The target is a bacterial DUF4410 domain-containing protein.

Target sequence: MKKKWMVMTAAATMAVTAQAQAQSVTLQKPVPYAEDNDISDSIKSECSIGEQLADFIKQYSSVPVELVAAAPDTGSGRVLTLEITDAVSMGNAFIGHQKFTKVRGSLYEGGEKVASFRARRNSMGGAFAGFKGSCSVLGRTVKVIGRDIAEWLAAPRDGANLGD

Starting nanobody, numbered sequentially along the chain: EVQLQASGGGLVQAGGSLRLSCAASRSDLRFADRGWYRQAPGKQRELVASIDGRGKTNYPDSVKGRFAISRDNAENTVYLQMNSLKPEDTAVYYCNTEFSDEENFWGQGTQVTVSS

Co-folded model of the target and the binder:
């Protein structure tokens, strides 16, 4: 008598554990301003864009992000160093009425700088800008920059220009 | 490829209330600026409420105190509570989602009719 028994292999359990191993990227919150910035004191004290930027990067990133209060040690692990280099909330009739934020950053892995970027986003405030104050418009720019940086973290490229 | 599904419109008596909702299909928009606009026949579309990603709201005088915008970022949804409705509130109501100056999306609209 012939026998045709199917052997079912239960292989479903091996895929569950592989996803827990991604090493997080350390990022300072708030993101500091560059030492030589020309950003107004009122923007720095009132708009909280460094806190917002750090939060948006963490919230959008598929790569895990750990927020730390002190400047992270770039000597080990994965560290994203960021600086806000510009934040402009005022223009005049000759230079326009755009608000913008610029950020630069570098990714370190195991003490080695492996990639860098510059990022910029402009905003006129959107469809009804007259209802938005300067801090709200700048917050809008760092939301978009935060998504740009989060996307870059998934596939870092050296010397990248993000956004506008 | 972004779907903004507005619902909750209908017919209501003057003095009544309606609550509109609008869900966005793309999850990265959950922190976008959101708004409600309306357009009556023969009139220009007008803003009736806005809420930024941090929850700051704004209203024109024509609806201030009667309308309230709110958001649920986990559900990627914006709401408009409309109270003390008047016949002049009759319009198609559109939700709007602005992630950036370049990423600005509009819903299909929902009819609100206020009978006297």
């Amino acid at each position: 008598m012939k026998k045709k028994w199917m052997v079912m292999t239960a292989a479903a359990t091996m895929a569950v554990t592989a996803q827990a191993q991604a090493q997080s990227v350390t990022l300072q919150k708030p993101v500091p301003y560059a030492e030589d910035n020309d950003i107004s004191d009122s923007i720095k004290s009132e708009c909280s864009i460094g806190e917002q930027l750090a939060d948006f990067i963490k919230q959008y990133s598929s790569v895990p992000v750990e927020l730390v209060a002190a400047a992270p040690d770039t000597g080990s692990g994965r560290v994203l160093t960021l600086e806000i280099t510009d934040a402009v909330s005022m223009g005049n009739a000759f230079i326009g009425h755009q608000k913008f934020t610029k950020v630069r950053g570098s990714l370190y892995e195991g003490g080695e700088k492996v990639a860098s970027f510059r990022a910029r986003r402009n905003s006129m405030g959107g469809a009804f800008a007259g209802f938005k104050g300067s801090c709200s418009v700048l917050g809008r720019t760092v939301k978009v920059i935060g998504r740009d940086i989060a996307e870059w973290l998934a596939a870092p490229r050296d010397g990248a220009n993000l956004g506008d | 490829e972004v779907q903004l599904q507005a619902s909750g419109g209908g017919l209501v008596q003057a003095g009544g209330s309606l609550r509109l909702s609008c869900a966005a299909s793309r999850s990265d928009l959950r922190f976008a600026d959101r708004g409600w606009y309306r357009q009556a026949p023969g009139k220009q579309r007008e803003l009736v409420a806005s809420i930024d990603g941090r929850g700051k709201t704004n209203y024109p005088d024509s609806v201030k105190g009667r309308f309230a915008i709110s958001r649920d970022n986990a559900e990627n949804t914006v709401y408009l509570q409309m109270n003390s409705l008047k016949p002049e509130d009759t319009a198609v109501y559109y939700c709007n989602t602005e992630f950036s100056d370049e990423e600005n999306f509009w819903g299909q609209g929902t009819q609100v009719t206020v009978s006297s």

Every structure and binding outcome here is a computed prediction, not an experimental measurement.

## Mutant 1: R30G and F99L

If the binder acquires R30G and F99L, the complex is predicted to be far less stable. In the starting design, our first baseline, R30 in CDR1 hydrogen-bonds to the backbone of target Q59, while F99 in CDR3 nestles among target Y60, K143, V144 and R147. The mutant cannot be placed reliably. Leucine may underfill the ring's space, but either replacement could be responsible.

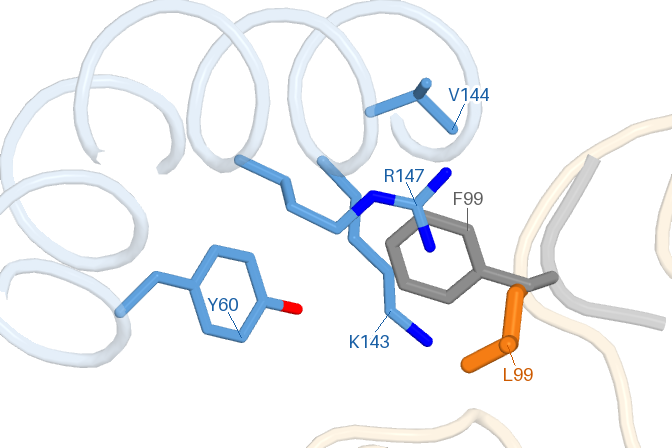
F99L, with the old side chain in gray, the new in orange, and target Y60, K143, V144 and R147 in blue. The close-ups each come from a single predicted structure, whose polar contacts are dashed; the text follows the consensus of the predictions, so the two can differ.

## Mutant 2: R26S and R30G

The prediction for R26S with R30G is severely impaired binding. Removing binder R26 should ease repulsion from target R147, yet no convincing binding geometry emerges. Both mutants so far contain R30G, so glycine may make CDR1 too flexible, though it is not tested alone.

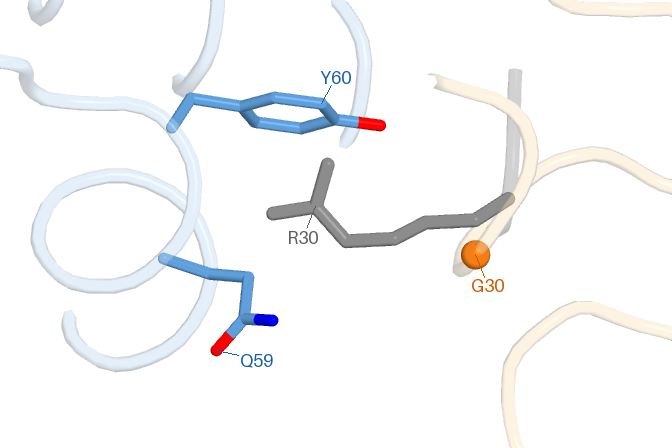
R30G beside target Q59 and Y60.

## Mutant 3: R54H and N58L

In the R54H and N58L mutant, the binder's modelled hold is weaker. In CDR2, position 54 goes from grazing target C47 and Q52 to grazing only Q52, and position 58 rests against target F131 either way. These small differences do not explain the loss.

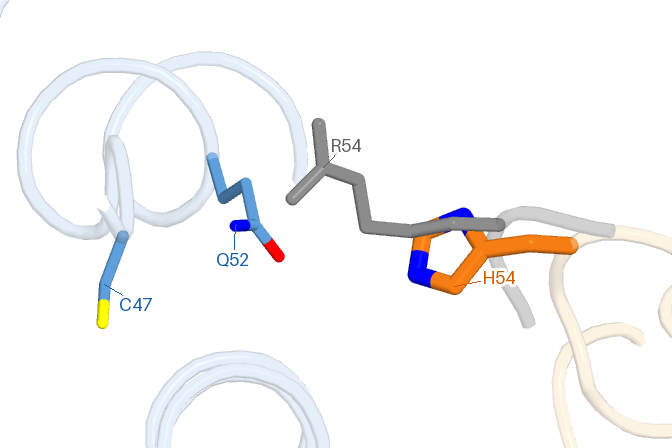
R54H near target C47 and Q52.

## Mutant 4: D52E and R54E

With D52E and R54E, the predicted complex seems more tightly bound. Binder D52 only brushes target S136, whereas the longer E52 forms a salt bridge with target K132. Binder E54 now lies by S136, and binder K56 gains a hydrogen bond to the backbone of target F131. Extra reach and a more negative CDR2 plausibly suit the target's lysine. Both replacements enter the baseline.

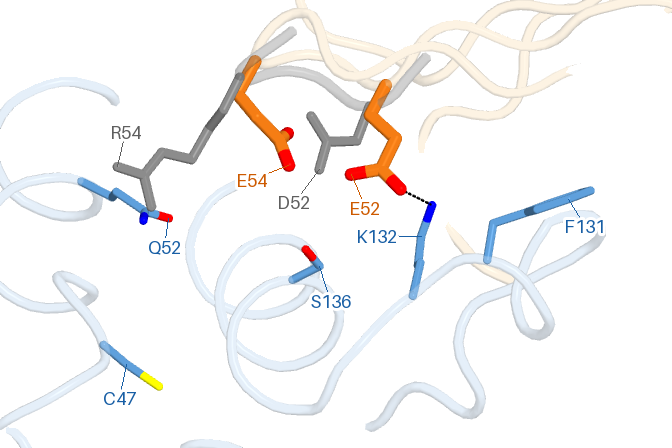
D52E and R54E with target C47, Q52, F131, K132 and S136.

## Mutant 5: E98L and E103K

The thing to know about E98L with E103K is that the pair greatly weakens the predicted interaction. Binder E98 forms a salt bridge with target R140 and a hydrogen bond to the backbone of target A127, while binder E103 pairs with target R147. Neither new side chain can pair with arginine, which may be why the mutant finds no dependable position.

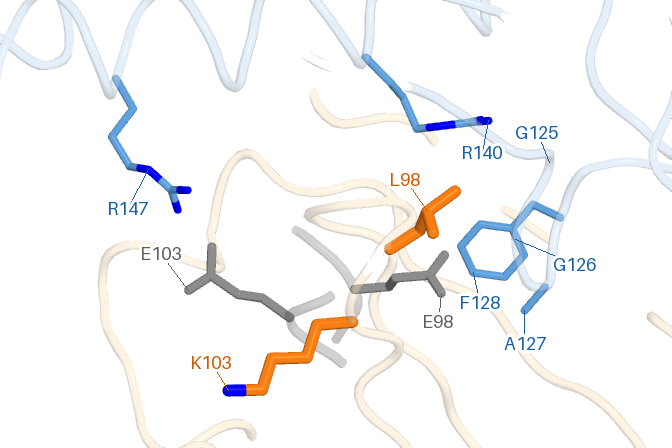
E98L and E103K with target G125 to F128, R140 and R147.

## Mutant 6: E103R

Set against the baseline, E103R has far inferior computed binding. The binder's salt bridge to target R147 is no longer possible, and its placement becomes uncertain. Reversing this one charge is enough, probably because it sets arginine against arginine.

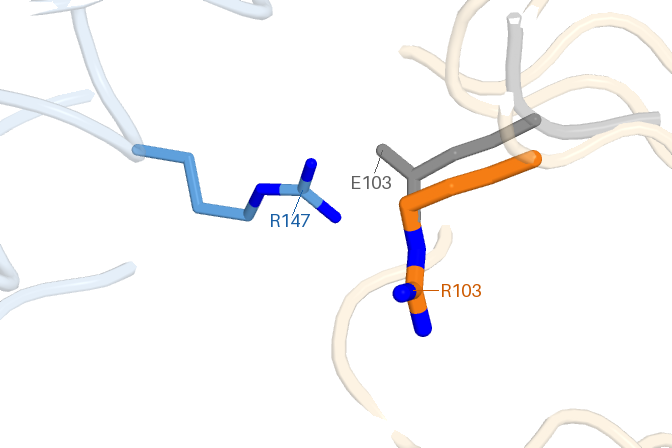
E103R overlaid on the baseline pose, beside target R147.

## Mutant 7: D28A and R34K

Given D28A and R34K, the complex is expected to be less stable. Binder D28 contacts target Y60 and forms a salt bridge with target R147; alanine offers only a backbone hydrogen bond to R147. Binder position 34 skims target F128 either way, while binder E52 loses its bridge to target K132. The lost charge pairs are a likely cause.

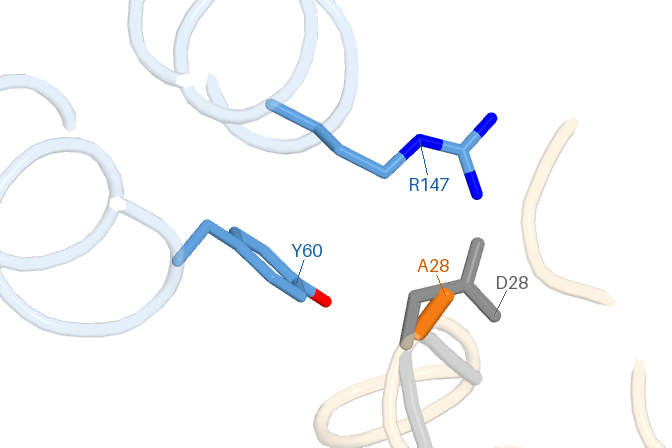
D28A with target Y60 and R147.

## Mutant 8: F31W and F99R

For F31W with F99R, the forecast is sharply impaired binding. Binder F31 lies against target F56, Q59 and Y60, and binder F99 covers the adjoining patch around target V144. Extra bulk or a positive charge near target K143 and R147 could spoil this fit, but there is no trustworthy mutant structure to check.

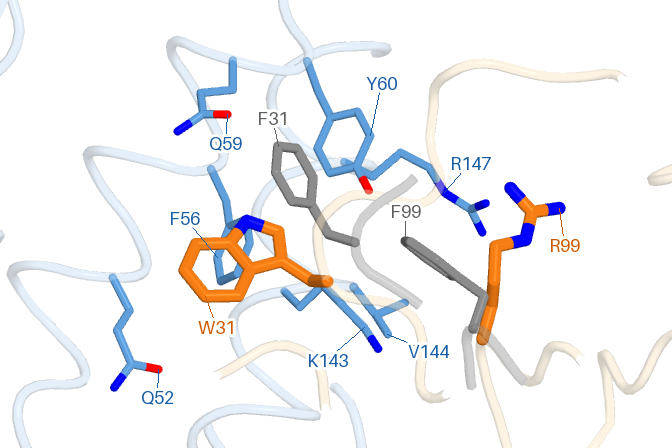
F31W and F99R overlaid on the baseline pose, with target residues including F56, Y60, V144 and R147.

## Mutant 9: A32S

In the A32S mutant, the binder's predicted grip is stronger. Alanine and serine at this CDR1 position both make only glancing contact with target K143, so the contacts leave the gain unexplained. A32S joins the baseline.

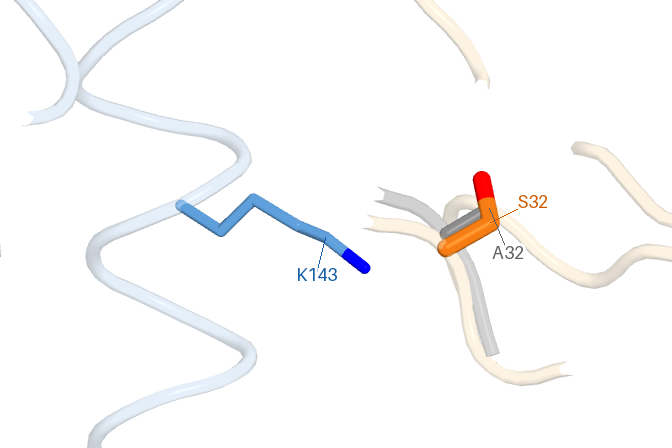
A32S near target K143.

## Mutant 10: D33N

With D33N, the modelled complex seems much more loosely bound. Binder D33 forms salt bridges with target K132 and R140. Asparagine still leans on target F128 but makes neither bridge, and K132 switches from binder E52 to binder E98. Since the two side chains are similar in size, charge is probably what matters.

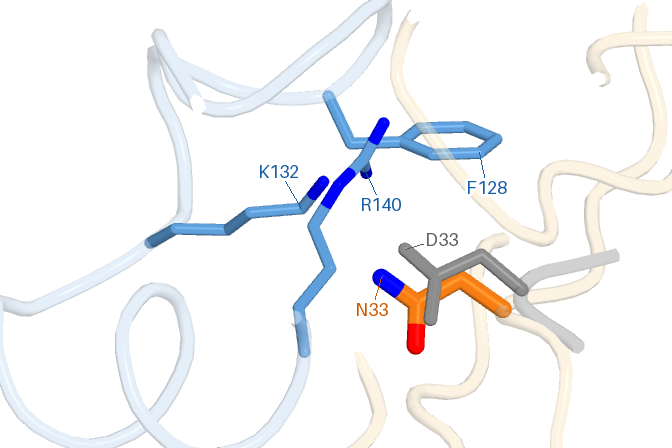
D33N with target F128, K132 and R140.

## Mutant 11: R30L and K56R

The point about R30L with K56R is that together they strengthen the computed interaction. Binder R56 keeps the hydrogen bond to target F131's backbone. Binder position 30 trades its bond to target Q59 for one from its own backbone to target Y60.

Nearby, binder D28 and F31 leave Y60 and gain backbone hydrogen bonds to target R147 and K143 respectively, although D28 also nears the like-charged target E151. CDR1 may be better seated, but neither replacement can take sole credit. Both enter the baseline.

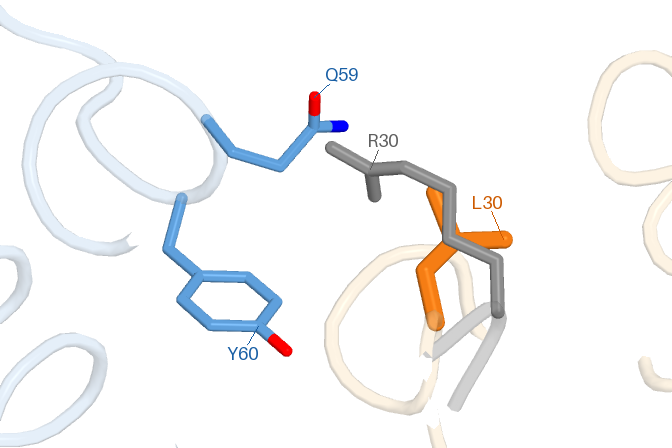
R30L beside target Q59 and Y60.

## Mutant 12: E103R

Compared with the updated baseline, E103R is predicted to bind far worse. Binder E103 still pairs with target R147 in that baseline, and arginine again leaves the complex without a reliable arrangement, consistent with charge repulsion.

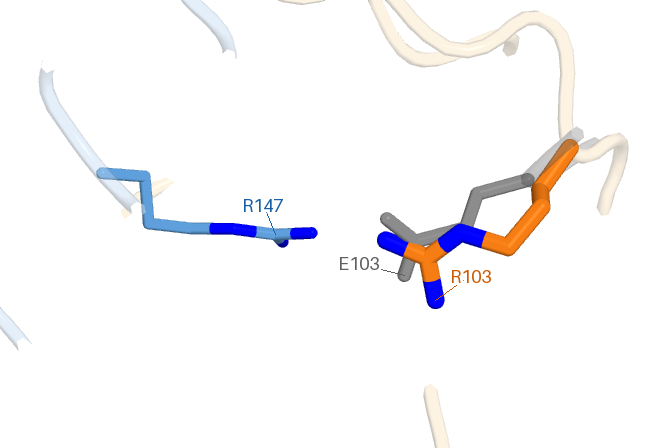
E103R superimposed on the baseline pose, with target R147.

## Mutant 13: S27Y and F31Y

Should the binder take on S27Y and F31Y, the predicted complex becomes much less stable. Binder position 27 loses its faint contact with target Y60. Binder Y31 stays against target F56 and picks up Q52 and a hydrogen bond to D55, but gives up Q59 and K143. Binder D28 also loses some contact with target R147. The new hydroxyl may draw CDR1 out of place, though Y27 could contribute.

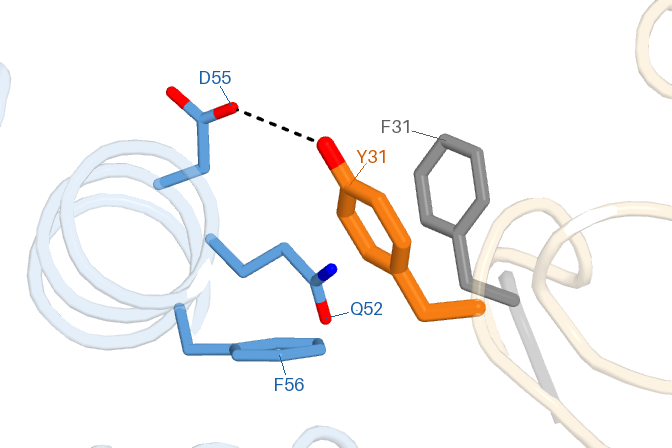
F31Y with target Q52, D55 and F56, the earlier binder overlaid on the new pose.

## Mutant 14: D33Q and R56V

The computed result for D33Q with R56V is heavily impaired binding. Binder Q33 hydrogen-bonds to target K132, probably a poor substitute for salt bridges to K132 and R140. Binder V56 has no lasting target contact, and binder N58 and S100 lose their contacts with target F131 and R140 respectively.

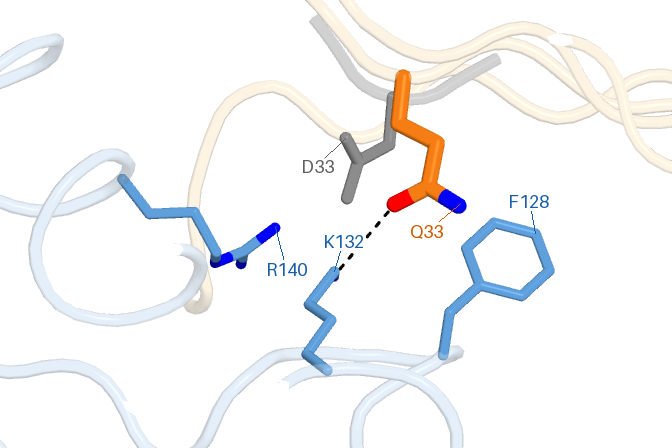
D33Q with target F128, K132 and R140.

## Mutant 15: R56F and E98S

In the R56F and E98S mutant, the expected hold on the target is much weaker. Binder position 56 loses its bond to target F131. Binder S98 hydrogen-bonds to target R140 but lacks the salt bridge, and rests on target F128 instead of G126 and A127. New contacts, including binder Y37 with A127, apparently cannot compensate.

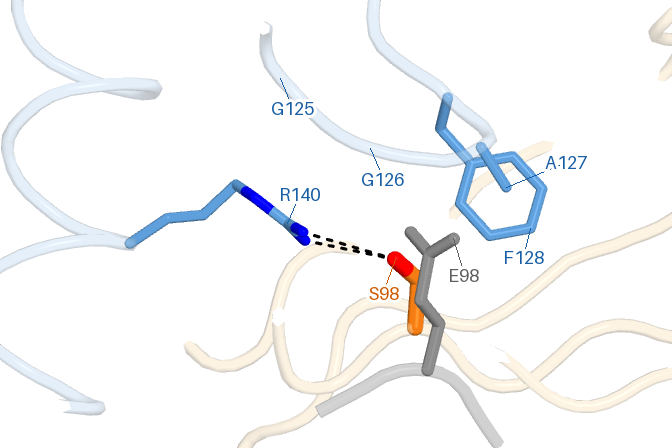
E98S with target G125 to F128 and R140.

## Mutant 16: D28R and S50K

With D28R and S50K, the computed complex looks far more loosely bound. Binder R28 gains a salt bridge to target E151 but now faces target R147 with a like charge. Binder position 50 stays against target F128, while binder R56 loses its bond to target F131. Adding positive charge against this basic surface plausibly costs more than the new bridge returns.

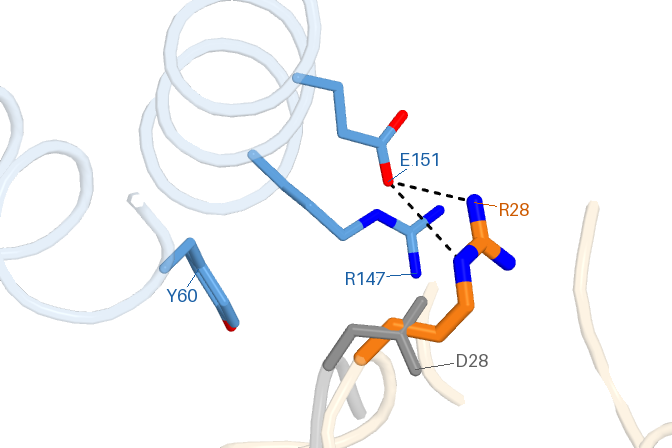
D28R with target Y60, R147 and E151.

## What the target wants

The best design carries R30L, A32S, D52E, R54E and K56R. It has a confidently modelled interface and is predicted to bind far better than the start.

Final sequence: EVQLQASGGGLVQAGGSLRLSCAASRSDLLFSDRGWYRQAPGKQRELVASIEGEGRTNYPDSVKGRFAISRDNAENTVYLQMNSLKPEDTAVYYCNTEFSDEENFWGQGTQVTVSS

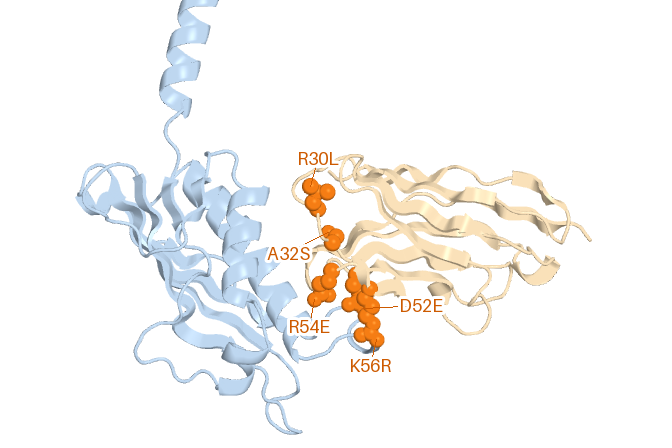
The final complex, with the target pale blue, the binder pale orange and side chains that differ from the start as orange spheres.

The predictions favor acidic binder residues facing the target's basic ones: D33 and E52 at K132; D33, E98 and D101 at R140; and D28 and E103 at R147. Single replacements make the case clearest for D33 and E103.

They also favor keeping binder F31 and F99 against the helical surface around target F56, Y60 and V144, and arginine or lysine at binder position 56 to reach target F131's backbone. Binder position 30 accepts leucine, while both glycine mutants fare badly. These preferences all come from paired replacements, so they are less certain.

For predicted binding, avoid neutralizing or reversing the salt-bridging acids, and be wary of trading an established contact for a new one.